# Shaping a nanobody against a DUF3127 domain-containing protein

A phenylalanine on one of the target's strands marks this site, lying against both an arginine and an isoleucine of the starting nanobody. The target is a DUF3127 domain-containing protein. All structures and binding effects here are computed, not measured in a laboratory.

Target: MDLVLNCKVKKVGQLQTGTSKAGNPWQKRNLLVEEIGSMYAKEVYFYVMGNLCDLQLKEGDTITAHLEIRAREYQGKYYNEVGCFKIDMPQLAQAPAPAPSPAPAQPERRDDLPF

Starting nanobody: QVQLQESGGGLVQPGGSLRLSCSASGSRLILIGMGWYRQALGKQRELVANIYSTGTTKYIDSVKGRFTISRDNAKNMVYLQMNSLKPEDTAVYFCNARFGRLFDPDDPASYWGQGTQVTVSS

This is the structural model for those sequences.
Amino acid sequence: MDLVLNCKVKKVGQLQTGTSKAGNPWQKRNLLVEEIGSMYAKEVYFYVMGNLCDLQLKEGDTITAHLEIRAREYQGKYYNEVGCFKIDMPQLAQAPAPAPSPAPAQPERRDDLPF
Amino acid sequence: QVQLQESGGGLVQPGGSLRLSCSASGSRLILIGMGWYRQALGKQRELVANIYSTGTTKYIDSVKGRFTISRDNAKNMVYLQMNSLKPEDTAVYFCNARFGRLFDPDDPASYWGQGTQVTVSS
Repeated sequence: MDLVLNCKVKKVGQLQTGTSKAGNPWQKRNLLVEEIGSMYAKEVYFYVMGNLCDLQLKEGDTITAHLEIRAREYQGKYYNEVGCFKIDMPQLAQAPAPAPSPAPAQPERRDDLPF
Repeated sequence: QVQLQESGGGLVQPGGSLRLSCSASGSRLILIGMGWYRQALGKQRELVANIYSTGTTKYIDSVKGRFTISRDNAKNMVYLQMNSLKPEDTAVYFCNARFGRLFDPDDPASYWGQGTQVTVSS
């Protein structure tokens, strides 16, 4: 199922970095967005990984986010994990040059659950 | 499906320059890193340069100072600028892209281009 959300960026989280068990560097960024076109605007919180972390999103940007959701179990309770694998931006938006590599940040871990 | 498209090889004189390009795409997959490997006649494929989605780069010693890897993560592109080329740089150069799954990026899969010939001869 494709979960597609037209939204406005409200907050851009700090870049999180680390090294996978296989030794591959990874990066992650949390985003808070607000649904566009709803009388009862909903906020949605999800993360991006890999190359999507470098899109230089700013508060107020309009994007189309392609989301996936899966259940996670922790200590006998279930939580939804929401991730984004593709972001579409307006083609007429100016795209700045890619940012330099950020300073190291603390990795985000699953034990941030249960919420 | 993962798709790789690379270009930029050719014949050049010693001391010359070439720029290799590679694009990578994969539906519902996360690009973890890209790089270039090379295989000279009669030798095993060897790493030349890697760039990770974090921007971290790695080079083999024989190309440091002469080759520069760079990226455009918004377009899933990687470039290898090859300066001060030497005959020992002659090889088939392969683009490598590593993709992981959104919720489980710890076991990325490698994908390879068809290779582009770089020949440095006087």

Numbering runs sequentially along each chain, without an antibody scheme. Every change is in the binder, and each mutant is compared with the parent, the best design so far.

## 1. What does L102I do?

Prediction: Binder L102, in CDR3, rests against target G83 and C84. Isoleucine here is predicted to impair binding, so the parent stays. The mutant has no reliable pose. The two side chains match in size, which suggests that shape matters here.

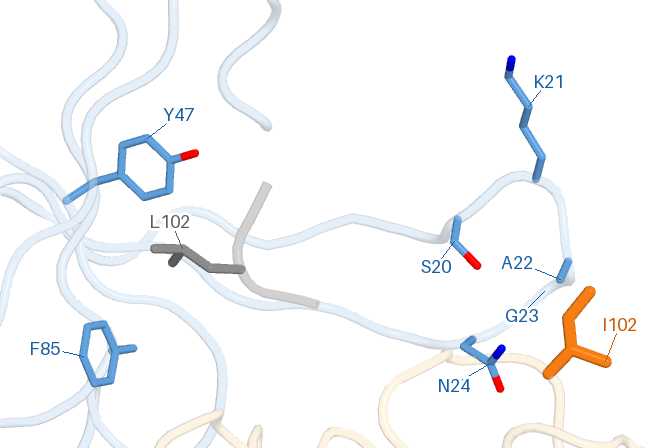
L102I laid onto the parent's pose near target Y47 and F85, with the old side chain gray, the new one orange and target residues blue. Throughout, dashed lines are the polar contacts of just the one model drawn; the description keeps to bonds found in a majority of the models.

## 2. What about L31F with F103Y?

Prediction: In CDR1, L31 touches target N51. In CDR3, F103 lies across target Y47, E68, I69, R70, E81 and G83, with a backbone hydrogen bond to R70. The pair is predicted to diminish binding and is dropped. No convincing pose emerges; either the larger ring at 31 or the added hydroxyl at 103 could be responsible.

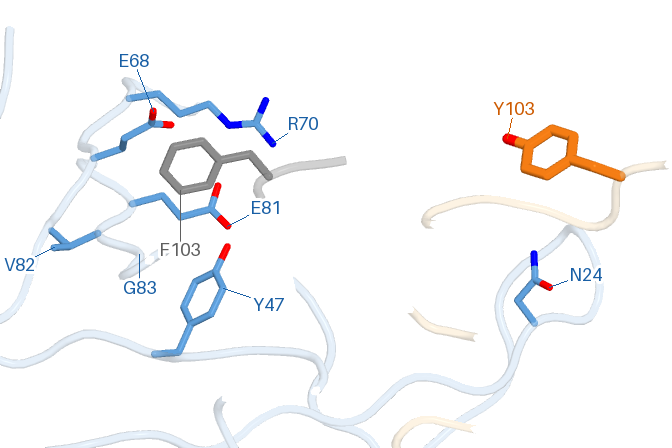
F103Y laid onto the parent's pose, with target Y47, E68, R70 and E81.

## 3. How do I30P and T54Y fare?

Prediction: CDR1's I30 contacts target M49 and F85, while CDR2's T54 lies along target P25, W26 and Q27. This mutant is predicted to impair binding and is set aside. Its placement is uncertain. Proline may distort CDR1, or tyrosine may be too bulky for its spot.

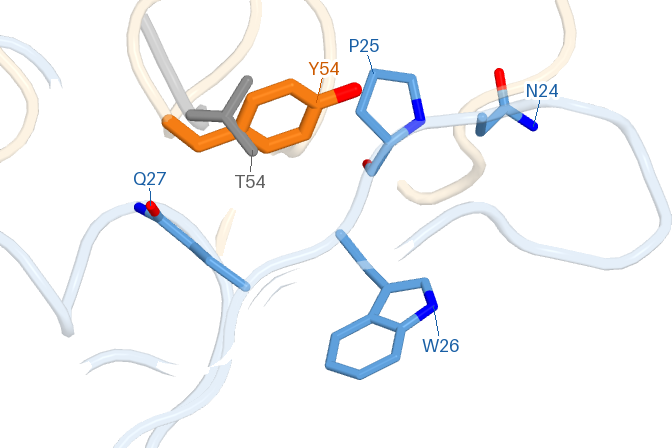
T54Y laid onto the parent's pose beside target P25, W26 and Q27.

## 4. What follows from L31R and S53N?

Prediction: L31 meets target N51, and CDR2's S53 touches target G50 and makes a backbone hydrogen bond to Q27. Together the changes are predicted to diminish binding, and neither is kept. Without a dependable pose, the effects of the new charge and the larger amide cannot be separated.

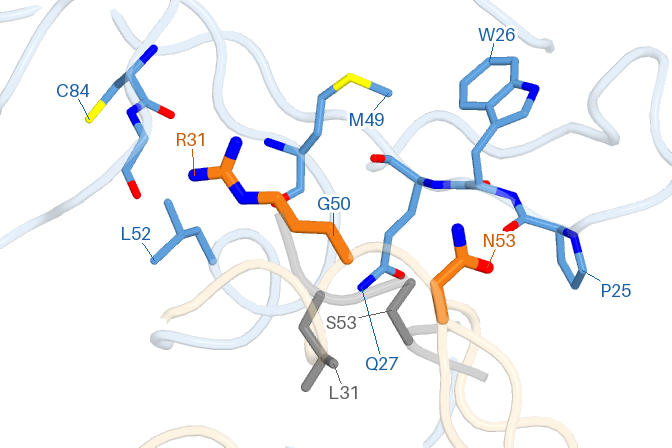
S53N and L31R laid onto the parent's pose near target Q27, M49 and G50.

## 5. What happens with L102R and F103V?

Prediction: These CDR3 neighbours cover the target strands around E68 and G83. Replacing both is predicted to impair binding, leaving the parent in place. The mutant finds no trustworthy pose, perhaps because adding a charge and removing a ring spoils a nonpolar contact surface.

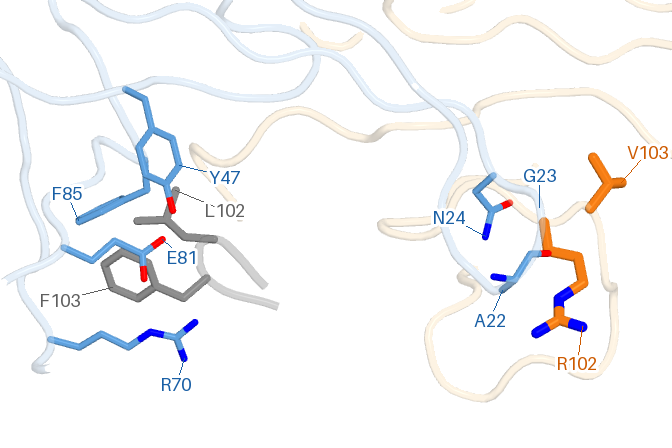
F103V and L102R laid onto the parent's pose near target Y47, R70 and F85.

## 6. And S53F with L102G?

Prediction: S53 sits by target Q27 and G50, and L102 by target G83 and C84. The combination is predicted to diminish binding and is discarded. The pose is again unresolved. Phenylalanine could crowd the target, while glycine leaves no side chain to pack.

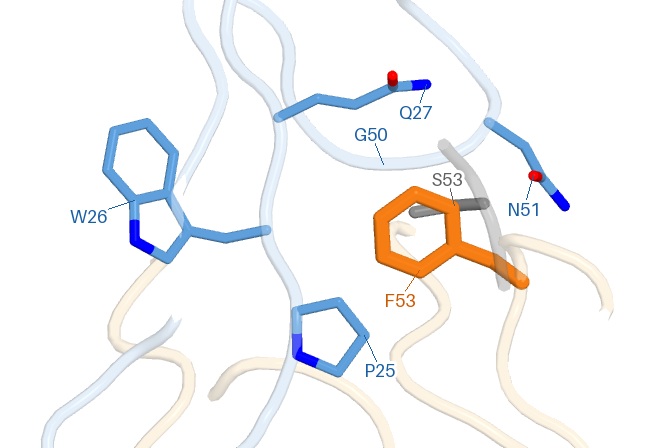
S53F with target P25, W26, Q27, G50 and N51.

## 7. What comes of S53T and P105I?

Prediction: S53 contacts target Q27 and G50, and CDR3's P105 leans on target M49. This pair is predicted to improve binding and becomes the parent. T53 touches target G50 and N51, while I105 reaches W26 as well as M49. Binder I32 and D106 pick up target N24 and K21, respectively, although L31 loses N51 and F103 loses G83. Modest additions of nonpolar surface probably help, but neither change is tested alone.

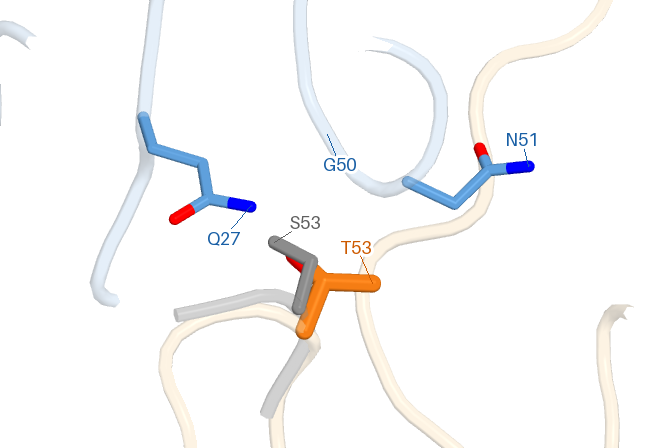
S53T beside target Q27, G50 and N51.

## 8. What does L102V do?

Prediction: In this parent, L102 touches target E68, G83 and C84. Valine is predicted to boost binding greatly and is carried forward. V102 contacts target Y47, E68 and G83. Binder I30 gains target G50, and L31 regains N51, adding a hydrogen bond between their backbones. A shorter nonpolar side chain may let the binder settle closer. Isoleucine also branches near the backbone but is larger, and was tried in a different parent.

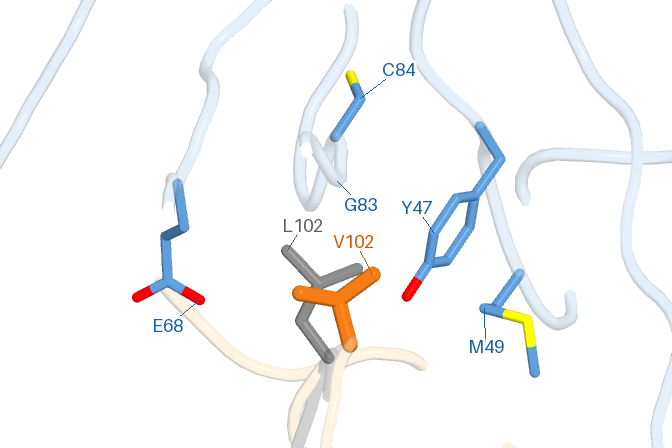
L102V near target Y47, E68 and G83, with the old binder laid onto the new pose.

## 9. How does S110D fare?

Prediction: CDR3's S110 has no lasting target contact. Aspartate is predicted to impair binding severely, so serine stays. D110 makes no lasting contact either, but the pose moves and binder D106 loses its packing and hydrogen bond with target K21. The effect seems indirect, possibly through loop shape.

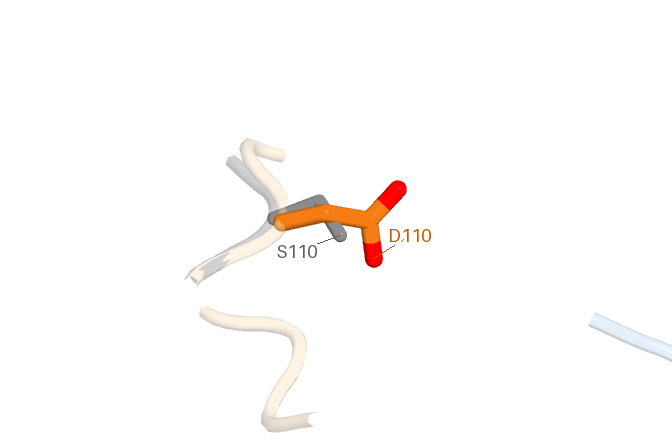
S110D, with the old binder laid onto the new pose and no target residue close enough to draw.

## 10. What about D104W with S110G?

Prediction: Neither CDR3 residue holds steadily to the target. The mutant is predicted to diminish binding sharply and is dropped. The replacements form no stable contacts, the binder shifts, and framework N73 and N76 lose target N51. Altered loop conformation is a plausible cause.

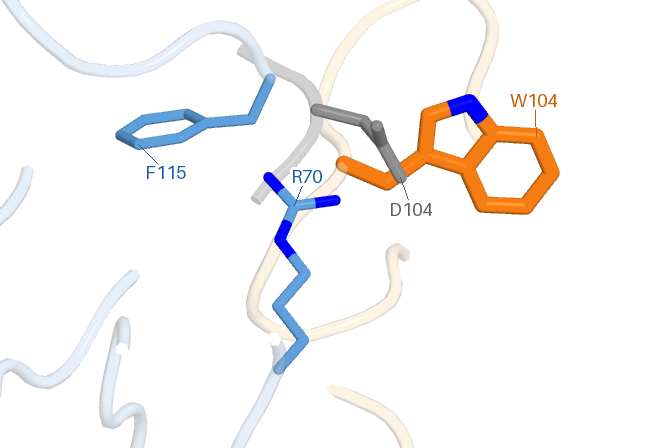
D104W with target R70 and F115.

## 11. What follows from D104Q and Y111S?

Prediction: Binder D104 and Y111, both in CDR3, lack persistent target contacts. Changing them is predicted to impair binding greatly, and the parent stands. The new residues also lack such contacts, and binder I30 loses target G50. That small loss does not explain so large an effect.

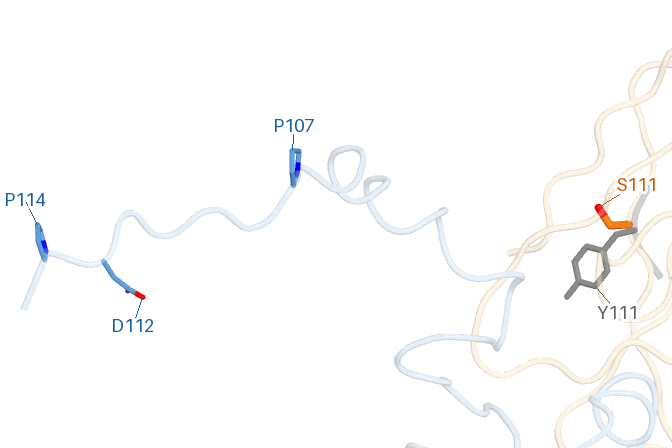
Y111S near target P107, D112 and P114.

## 12. What happens with I32L, R98K and G100F?

Prediction: CDR1's I32 grazes target N24 and P25. In CDR3, R98 brushes target N24 and G100 has no regular partner. The trio is predicted to improve binding and is kept. In a shifted pose, L32 packs against target N24, F100 against M49, and K98 against F115, with a salt bridge to target D111. These gains may outweigh losing the I30 contact with target G50, the I105 contact with M49 and the F103 hydrogen bond to R70. No single change can be credited.

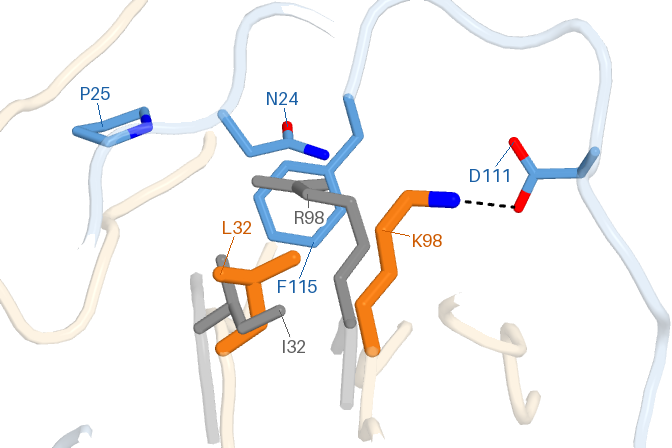
I32L and R98K with target N24, P25, D111 and F115.

## 13. And K58N with A109E?

Prediction: CDR2's K58 only skims target P114, as CDR3's A109 does target E108. These changes are predicted to boost binding, giving a new parent. N58 has no steady partner, and E109 just brushes target P107, E108 and R109. The benefit may be indirect: binder K98 gains a hydrogen bond to the target F115 backbone, while I105 packs against target N24 and D106 hydrogen-bonds to it.

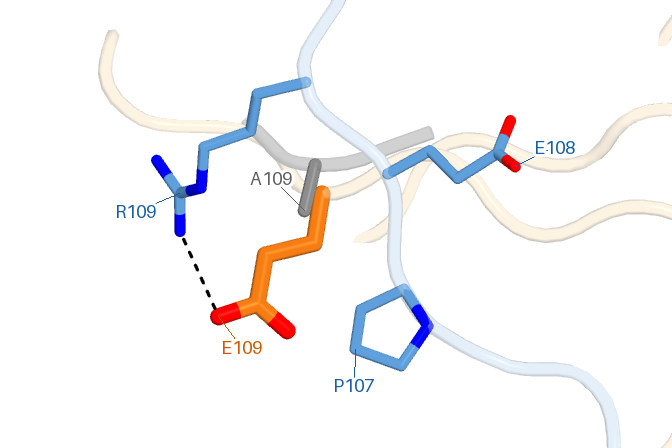
A109E beside target P107, E108 and R109.

## 14. What comes of N50V, F103I and Y111G?

Prediction: CDR2's N50 touches target F115, F103 spans target E68, I69, R70, E81 and G83, and Y111 now lies along target A105, Q106 and P107. A large loss follows: the mutant is predicted to diminish binding and is discarded. V50 and G111 lose their partners, and I103 makes only a backbone hydrogen bond to target R70. The pose shifts, and framework Q1, V2 and L47 release the target's tail. Removing both aromatic rings probably costs packing, though N50V may contribute.

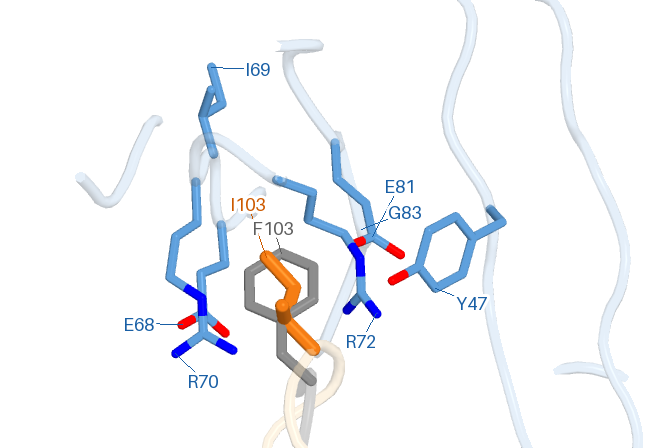
F103I with target E68, I69, R70, E81 and G83.

## 15. What does D106W do?

Prediction: CDR3's D106 hydrogen-bonds to target S20, N24 and the backbones of K21 and A22, and also rests on A22. Tryptophan is predicted to impair binding, so aspartate remains. W106 merely packs against target S20. The binder moves, gaining CDR2 contacts with target N24 and P25 but losing framework contacts with the tail. A bulky ring apparently cannot replace a carboxylate that accepts hydrogen bonds from this turn.

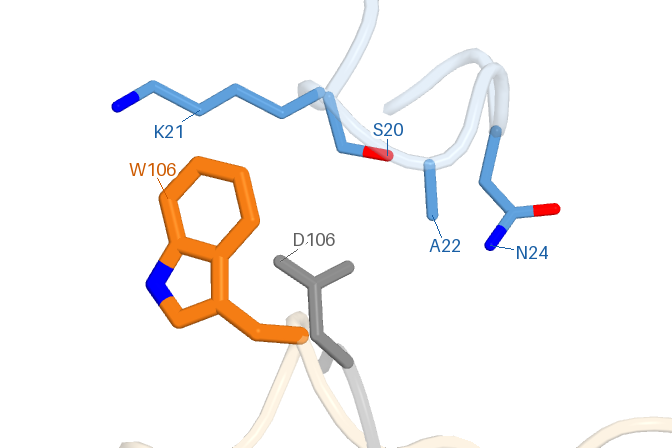
D106W beside target S20, K21, A22 and N24.

## 16. How do T54S and S110E fare?

Prediction: T54 lies along target P25, W26 and Q27, and S110 now shares a backbone hydrogen bond with target E108. The pair is predicted to diminish binding and is not kept. S54 only grazes threonine's partners, and E110 loses the bond. Binder Q1, V2 and I30 lose target P104, A105 and M49, respectively. The missing methyl group at 54, a disturbed loop at 110, or both may be responsible.

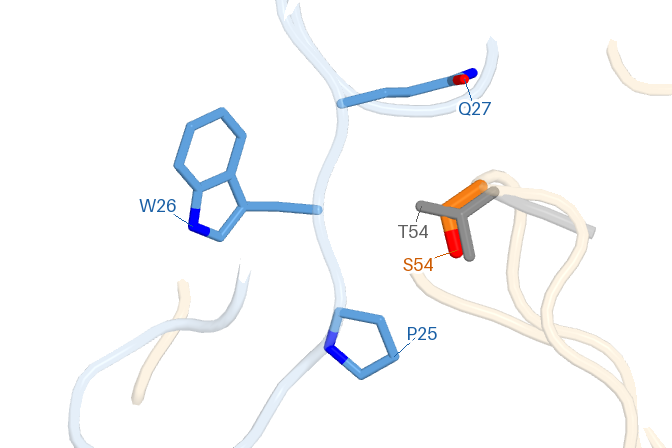
T54S beside target P25, W26 and Q27.

## What does this target want from a binder?

The best design is mutant 13, which carries I32L, S53T, K58N, R98K, G100F, L102V, P105I and A109E. It is predicted to improve binding greatly over the start, with a confidently modelled interface.

Final nanobody: QVQLQESGGGLVQPGGSLRLSCSASGSRLILLGMGWYRQALGKQRELVANIYTTGTTNYIDSVKGRFTISRDNAKNMVYLQMNSLKPEDTAVYFCNAKFFRVFDIDDPESYWGQGTQVTVSS

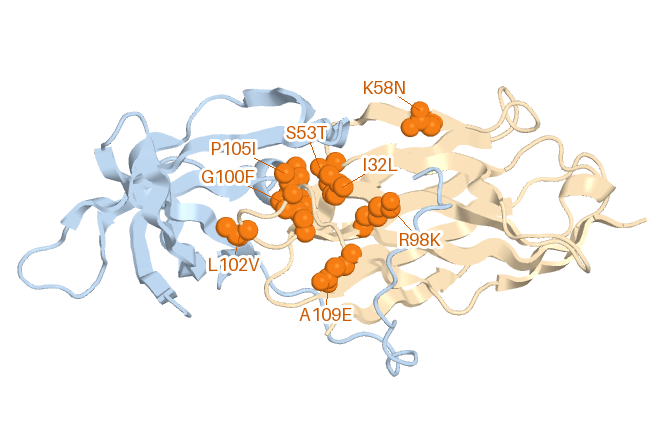
The final complex, with the target pale blue, the binder pale orange and side chains that differ from the start as orange spheres.

The predictions favor nonpolar packing across the target's strands: compact valine at binder 102, phenylalanine at 103, and I30, F100 and I105 over target F85, M49 and W26. Threonines suit binder 53 and 54, and aspartate at 106 suits the target turn from S20 to N24. Of these, only 102 and 106 are tested alone.

Binder R28 forms salt bridges with target D2 and E68, while N73 and N76 hydrogen-bond to target D54 and N51; these positions are never varied. Binder K98, Y111 and several framework residues hold the target's proline-rich tail, whose likely flexibility makes those contacts less certain.

The predictions disfavor isoleucine at 102, tryptophan at 106 and aspartate at 110. Combinations that replace F103, D104 or Y111 also fare worse, so even CDR3 residues without a steady target contact deserve caution.